# Reading a nanobody interface on a DUF732 protein

A phenylalanine stands out on the surface of this target, a DUF732 domain-containing protein from Mycobacteriaceae. In the starting model, side chains from a nanobody's CDR1, CDR3 and framework gather around its ring, while CDR2 lies against a neighbouring helix. All structures and binding effects here are computed rather than measured, so they may be mistaken.

Target sequence: MNWILRTAALAGVASMALLCGPPAHADDASYIAALDANGVFRSGPPNARLSAGHRFCNQLRSGATVDQVVDAYARRPSFGGPSMVDDLTVNLRPVIDIAQHELCPDTLT

Starting nanobody: EVQLVESGGGVVQPGGSLRLSCAASGFDISDYLLYWYRQAAGIERELIAAIRFTGRTQYVDSVKGRFTISRDNSENTMYLQMNSLRAEDTGLYYCATADLWDIVDNTAYWGQGTLVTVSS

A model of the two together, with the target as the first chain:
């Protein structure tokens, strides 16, 4: 139940979104702000991060559990090695949780 | 504009040492997974060493105790120290990097490779 702390961070990002370019959805902005607050999740361009979040939501809405989504990425032979499985699990679960709360709360049960 | 440039390869006798460097530009390596791969003639590229998101190093069994992967974030460079080199270590050595989102997209950034030849 850490929703309140994430809501407080959203105010700053919403102000930034009003100053630049095409309008962003409030859900998109709050998702990016939540990622920016968390270390390694702030790397990469915002479009790549947002695309990943919506992909997770689509997978969950299609009936996959969070465990099934994580497992599908963890089984990939990414970069020729299984050595990344624990790192993917550790880093991907918090990102999916942020996506569920900010982009697809309908997938929370 | 994102580039990885390997250097430090060369010809060395069995039992010798080499230090490979991988200089990055266009991004900050502190937020990335860091890898070294090698490719011997006629076979597929194999992962040999990694620095994981946790900062833990990992090695394939054939190089454990002989090779050390490291990074210097202030120089935006990663390294592979290779000791006790053997003839079977001969090959083209590549550095590669990926962040979490690159992994989700099944992509990475690769260097051009640097040749290591271990011969008597």
């Amino acid at each position: 139940m850490n929703w309140i702390l994430r809501t407080a961070a959203l105010a700053g990002v919403a102000s930034m979104a009003l100053l630049c370019g095409p309008p962003a959805h409030a859900d998109d902005a709050s998702y990016i702000a939540a990622l920016d607050a968390n270390g390694v999740f702030r790397s990469g361009p915002p479009n790549a991060r947002l695309s990943a979040g919506h992909r997770f939501c689509n997978q969950l809405r299609s009936g996959a559990t969070v465990d099934q989504v994580v497992d599908a990425y963890a089984r990939r032979p990414s970069f020729g090695g299984p050595s990344m499985v624990d790192d993917l699990t550790v880093n991907l679960r918090p990102v999916i949780d942020i996506a569920q709360h900010e982009l697809c709360p309908d997938t929370l049960t | 504009e994102v580039q990885l440039v390997e250097s430090g390869g060369g010809v060395v006798q069995p039992g010798g040492s080499l230090r490979l460097s991988c200089a990055a530009s266009g991004f900050d390596i502190s937020d990335y997974l860091l890898y070294w791969y090698r490719q011997a003639a006629g076979i597929e590229r194999e992962l040999i060493a990694a620095i994981r998101f946790t900062g833990r190093t990992q090695y394939v069994d054939s190089v454990k105790g002989r090779f050390t992967i490291s990074r210097d974030n202030s120089e935006n460079t990663m390294y592979l120290q290779m000791n006790s080199l053997r003839a079977e270590d001969t090959g083209l050595y590549y550095c590669a990097t990926a962040d979490l989102w690159d992994i989700v997209d099944n992509t990475a950034y690769w260097g051009q490779g640097t040749l290591v030849t271990v011969s008597s």

Numbering runs sequentially along each chain, with no antibody scheme. Each variant makes one substitution in the parent sequence, the best design so far, and replaces it only by ranking higher.

1. Q: How would you characterise the binding outcome of D to P at position 99? A: Predicted binding is badly impaired. In CDR3 of the parent sequence, D99 hydrogen bonds to target S43 and the backbone of target G44. Proline cannot make those side-chain bonds and also restricts the loop's backbone, which may be why the variant has no reliable placement on the target.

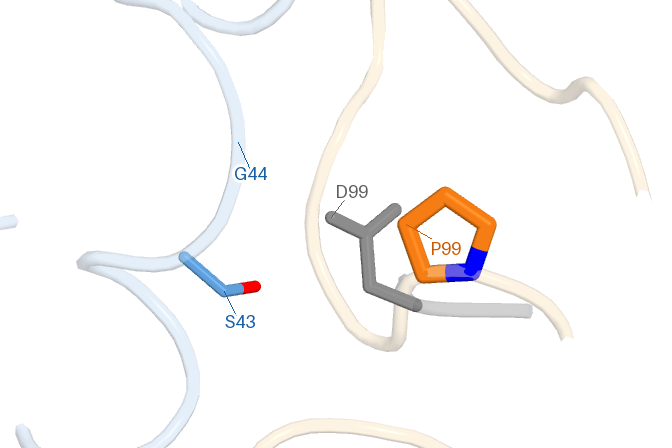
D to P at position 99, overlaid on the parent's pose, with the old side chain gray, the new one orange and target S43 and G44 blue. Each close-up shows one of several predicted models, with close polar atoms joined by dashes; a bond that most other predictions lack is treated as absent in the text.

2. Q: Would V to A at position 104 make a stronger or a weaker candidate? A: Much weaker, the prediction suggests. This CDR3 valine rests against target F56 and Y73 while its backbone hydrogen bonds to target R76. Alanine is probably too short to fill the space beside those rings, and no convincing complex emerges.

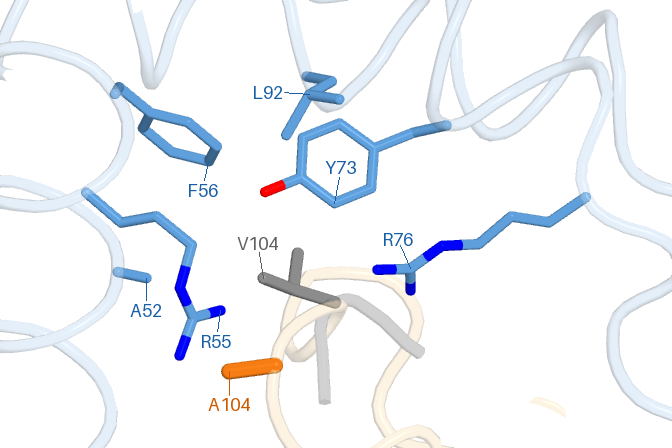
V to A at position 104, overlaid on the parent's pose near target F56, Y73 and R76.

3. Q: After W to F at position 101, how well does the nanobody bind? A: Less well than before, by prediction. W101 reaches from CDR3 in among target L35, F41, R49, A52 and V95, and hydrogen bonds to the backbone of target S43. The variant's pose is uncertain, but a smaller ring without the indole NH would plausibly sacrifice both packing and that bond.

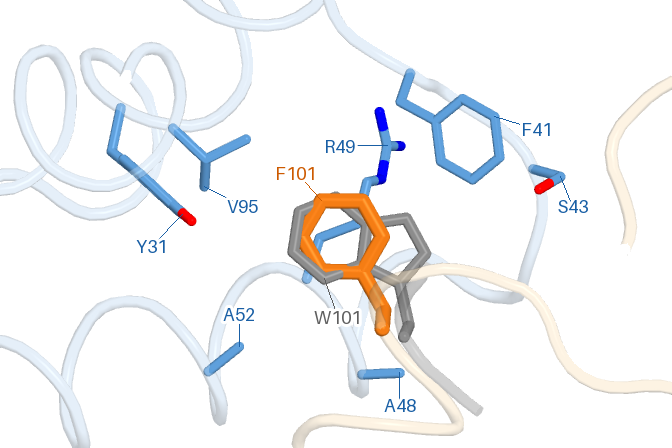
W to F at position 101, with target F41, S43, R49, A52 and V95.

4. Q: In which direction does F to G at position 53 push binding? A: Downward, as computed. F53 in CDR2 lies against target V40, D87 and N91, with a backbone hydrogen bond to that aspartate. Glycine removes the ring and loosens the backbone, and either change could explain why the variant cannot be placed with confidence.

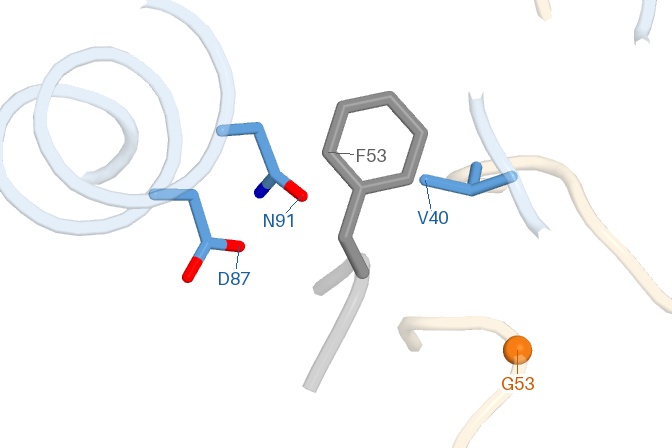
F to G at position 53, overlaid on the parent's pose beside target V40, D87 and N91.

5. Q: Is binding preserved, improved or reduced following T to S at position 54? A: Predicted binding is improved, and this variant becomes the parent sequence. Serine keeps the hydroxyl and drops a methyl group, but either CDR2 residue only grazes target D87. Elsewhere, binder D31 loses its packing against target S43, as does binder F53 against target V40. The contacts do not explain the gain.

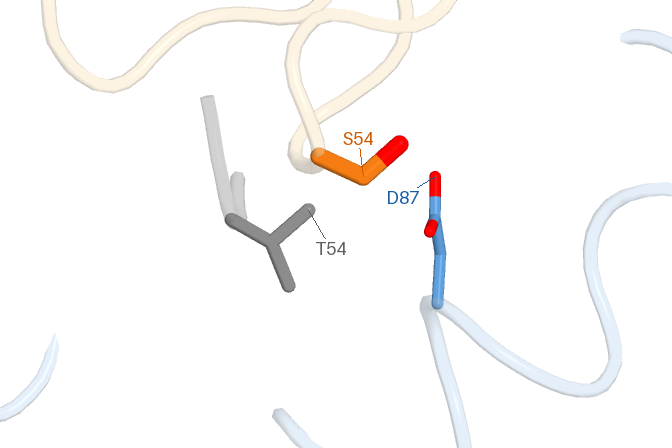
T to S at position 54, beside target D87.

6. Q: What is the binding outcome of V to M at position 104? A: Predicted binding is essentially unchanged, so valine stays. Methionine keeps the contacts with target F56, Y73 and R76 and reaches target A52 and L92, but the backbone hydrogen bond to target R55 goes. Other contacts shift too, with binder L100 leaving target L92. The site seems to accept either hydrophobic side chain, provided there is more bulk than alanine offers.

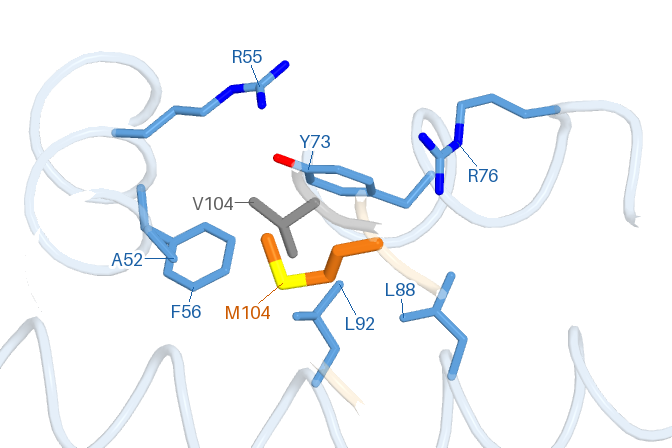
V to M at position 104, with target A52, R55, F56, Y73, R76 and L92.

7. Q: Is the variant with D to Y at position 99 a stronger or a weaker candidate? A: Far weaker, according to the model. Binder D99 hydrogen bonds to target S43 in the parent sequence, whereas the tyrosine variant finds no dependable pose. Taken with the proline result, this suggests that a compact polar side chain suits this part of CDR3.

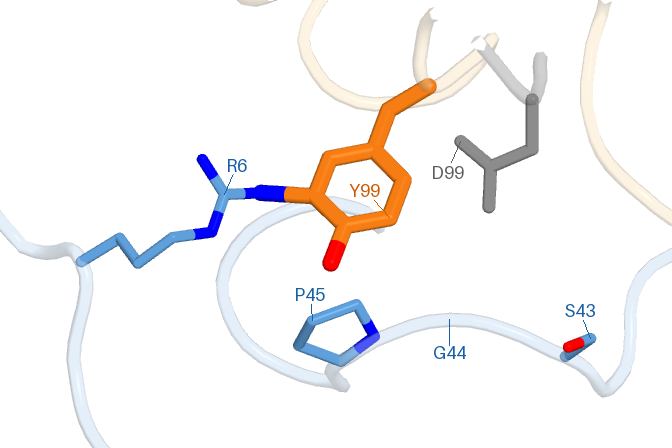
D to Y at position 99, with target S43, G44 and P45.

8. Q: How well does the nanobody bind after R to S at position 52? A: It is expected to bind better than before, and serine joins the parent sequence. The CDR2 arginine forms a salt bridge with target D87 and touches target S83 and M84. Serine keeps the methionine contact and hydrogen bonds to the aspartate instead. Its neighbours also engage: binder S54 hydrogen bonds to target D87, binder R56 takes over the salt bridge, and the backbone of binder T57 bonds to target S83. Although binder F53 stops packing on the aspartate, the smaller residue may let the whole loop settle more favorably.

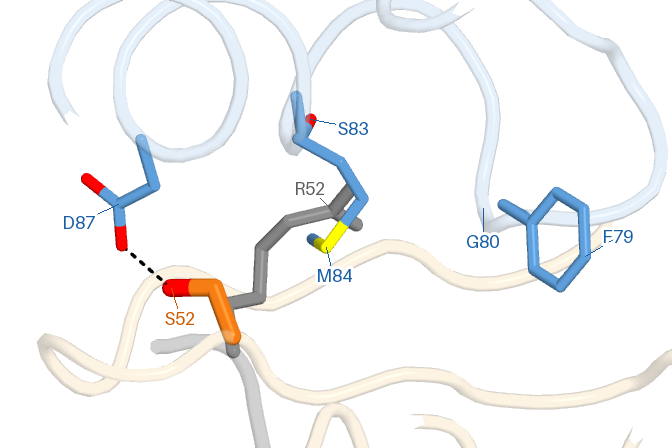
R to S at position 52, with target S83, M84 and D87.

9. Q: Which way does Q to E at position 58 push binding? A: Nowhere much; the prediction stays put and glutamine remains. Both CDR2 residues hydrogen bond to the side chain and backbone of target S83, while packing moves from target G80 and P82 to G81. Similar shape and preserved bonds appear to matter more than the added charge.

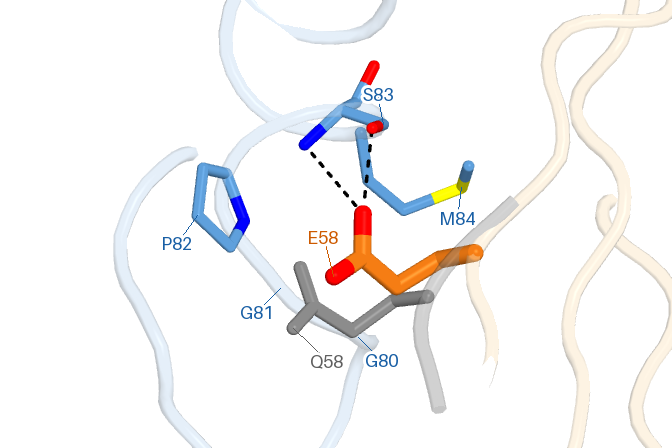
Q to E at position 58, with target G80, G81, P82 and S83.

10. Q: Does I to F at position 103 preserve, improve or reduce binding? A: It sharply reduces predicted binding. I103 in CDR3 nestles against target F79, the prominent phenylalanine, and target L88, with its backbone bonded to target R76. The variant yields no trustworthy complex, perhaps because a broad, rigid ring cannot fit where isoleucine does.

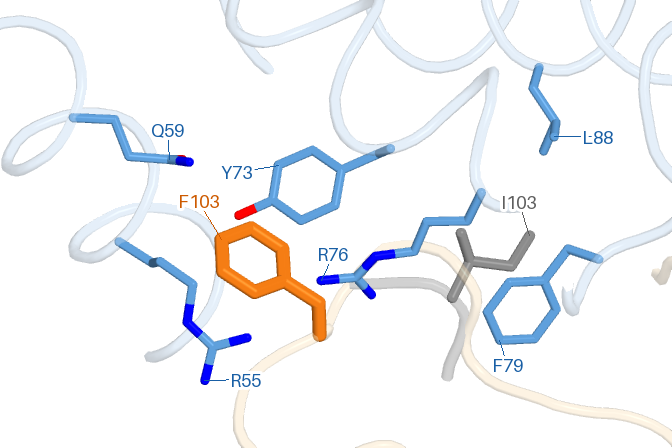
I to F at position 103, overlaid on the parent's pose near target Y73, R76, F79 and L88.

11. Q: How would you describe binding with Y to V at position 35? A: Severely impaired, in the model. This CDR1 tyrosine also leans on target F79. With valine the binding geometry is unresolved, and a likely reason is that a short aliphatic side chain cannot match the tyrosine's reach or aromatic surface.

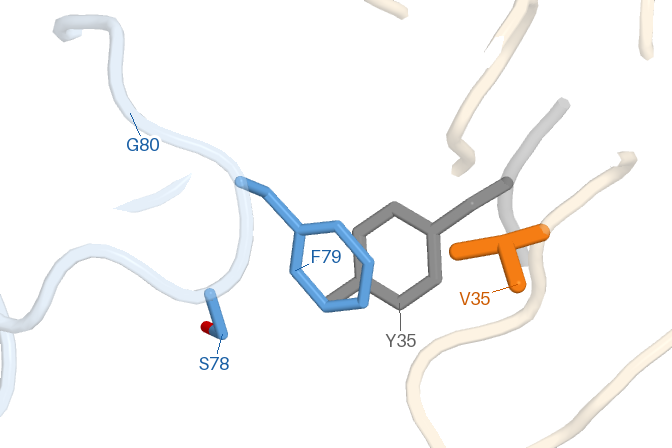
Y to V at position 35, with target S78, F79 and G80.

12. Q: Would F to I at position 53 give a stronger or a weaker candidate? A: A much weaker one, it seems from the prediction. In the current parent sequence, the ring contacts target F41, L88 and N91. Isoleucine makes only a backbone hydrogen bond to target D87, while binder S52 and R56 lose their polar links to that aspartate. Since glycine also fares poorly, the flat ring may both supply packing and help position CDR2.

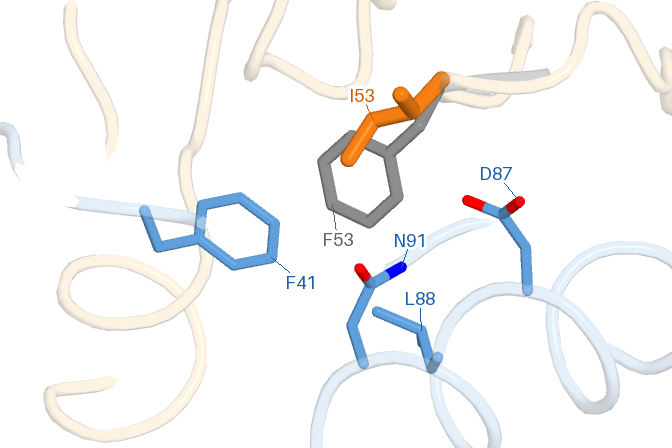
F to I at position 53, with target F41, D87, L88 and N91.

13. Q: After L to F at position 100, how well does the design bind? A: Far less well, the calculation suggests. This CDR3 leucine occupies a mostly hydrophobic patch formed by target F41, N91, L92 and V95. Phenylalanine has suitable chemistry but may be too bulky, and the variant settles into no clear pose.

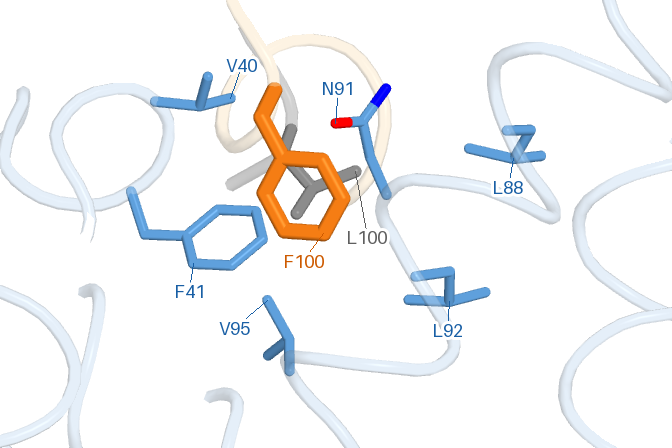
L to F at position 100, with target F41, N91, L92 and V95.

14. Q: In which direction does I to L at position 103 move binding? A: Steeply downward, by prediction. Leucine retains the contacts with target R76 and F79 but misses target L88. Binder L100 also loses its packing with target N91, and binder N106 with target R76. The two side chains are the same size, so the position of the branch probably affects how CDR3 sits.

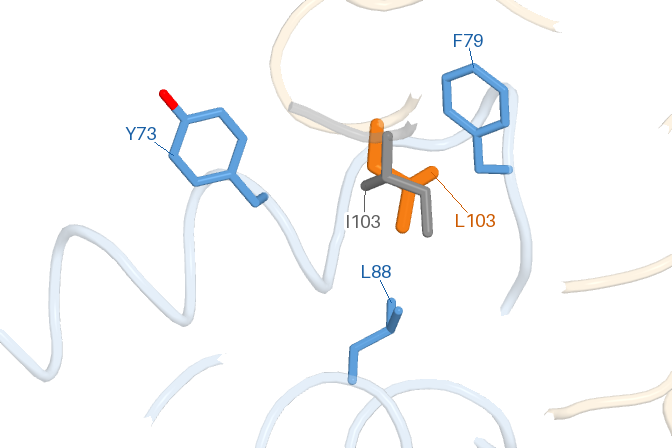
I to L at position 103, with target Y73, F79 and L88.

15. Q: Is binding preserved, improved or reduced following I to M at position 103? A: Computed binding is greatly reduced. No credible arrangement replaces isoleucine's contacts with target R76, F79 and L88. Like leucine and phenylalanine, methionine is hydrophobic but lacks a branch next to the backbone, which points to a need for isoleucine's particular shape.

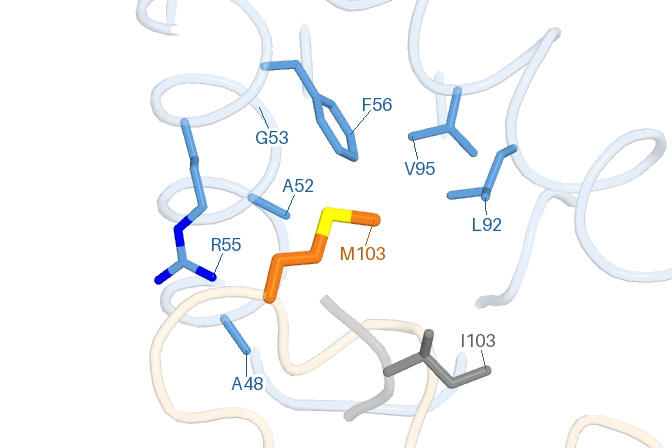
I to M at position 103, overlaid on the parent's pose with target A52, R55, F56 and L92.

16. Q: What binding outcome follows R to K at position 56? A: Improved binding is predicted, and lysine enters the parent sequence. The CDR2 arginine forms salt bridges with target D86 and D87, whereas lysine merely brushes target S83, M84 and D87. Meanwhile, binder F53 gains a backbone hydrogen bond to target D87. That may reflect a better-seated loop, though the contacts give no full account of why trading away salt bridges helps.

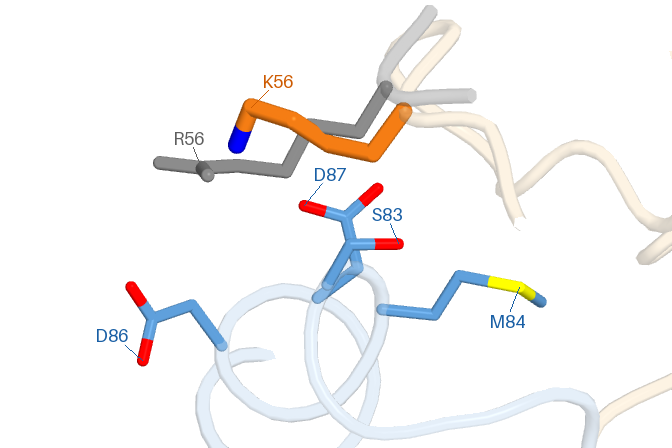
R to K at position 56, with target S83, M84, D86 and D87.

17. Q: Does N to W at position 106 make a stronger or a weaker candidate? A: Far weaker, as modelled. The CDR3 asparagine rests on target R76 and hydrogen bonds to target S78. Tryptophan keeps the first contact and adds target F79, and binder I103 picks up target L88, but the hydrogen bond disappears. Extra packing apparently cannot replace a small, well-placed polar group.

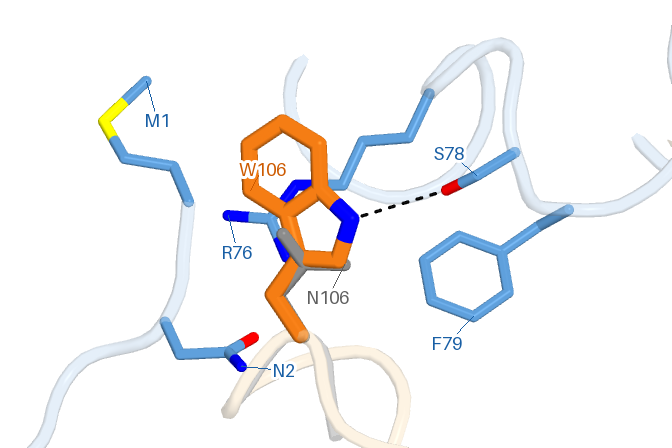
N to W at position 106, with target R76, S78 and F79.

18. Q: How well does the nanobody bind after S to W at position 52? A: Much less well than before, the model indicates. Tryptophan still touches target M84 and D87 but lacks serine's hydrogen bond to the aspartate. Binder T57 loses its bond to target S83, and binder Q58 loses hold of target G80 and the S83 backbone. As with arginine, a large residue here may keep CDR2 from lying close.

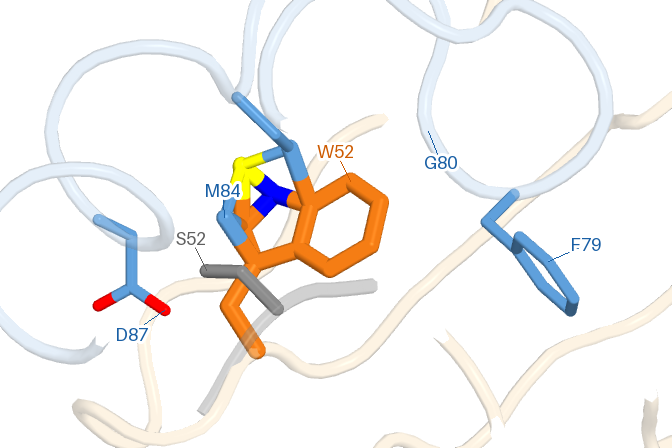
S to W at position 52, with target F79, G80, M84 and D87.

19. Q: Which way does D to S at position 31 push binding? A: Downward, in the prediction, so aspartate stays. D31 in CDR1 sits against target S43, while the shorter serine only skims target V40 and S43. Binder F53 also loses its backbone bond to target D87, and binder Q58 its contact with target G80. The aspartate may help steady the nanobody's overall placement.

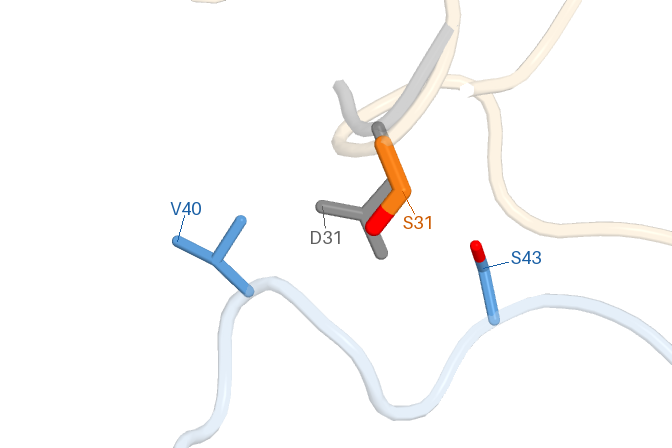
D to S at position 31, with target V40 and S43.

The best design overall is variant 16, which combines R to S at position 52, T to S at position 54 and R to K at position 56, all in CDR2. Its predicted binding ranks far above that of the start, and its modelled interface is moderately confident.

Final nanobody: EVQLVESGGGVVQPGGSLRLSCAASGFDISDYLLYWYRQAAGIERELIAAISFSGKTQYVDSVKGRFTISRDNSENTMYLQMNSLRAEDTGLYYCATADLWDIVDNTAYWGQGTLVTVSS

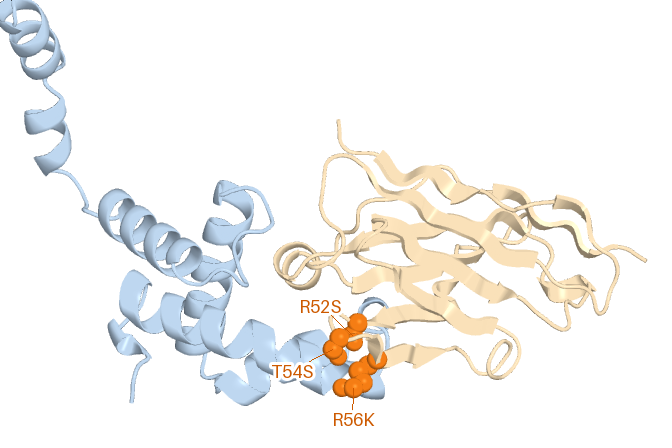
The whole final complex, with the target pale blue, the binder pale orange and the side chains that differ from the start as orange spheres.

What does this target want from a binder? The predictions favor a closely fitted hydrophobic CDR3: leucine at 100 against target F41, L92 and V95, tryptophan at 101 reaching toward target L35 and R49, isoleucine at 103 on target F79, and valine or methionine at 104 beside target F56 and Y73. Aromatic residues support that core, with binder Y35 on target F79 and binder F53 on target N91.

Around the core, the predictions favor compact polar side chains. Serines at binder positions 52 and 54 hydrogen bond to target D87, lysine is preferred to arginine at 56, and either glutamine or glutamate at 58 serves target S83. Binder D31 and N106 are worth keeping, as is D99, even though it makes no clear contact in the final model.

The substitutions to avoid, on these predictions, add bulk at binder positions 52, 99, 100 or 106, trim the side chains at 31, 35, 53, 101 or 104, or put proline at 99. At position 103, where even leucine fares far worse, the modelled site appears to ask for isoleucine's shape as well as its hydrophobicity.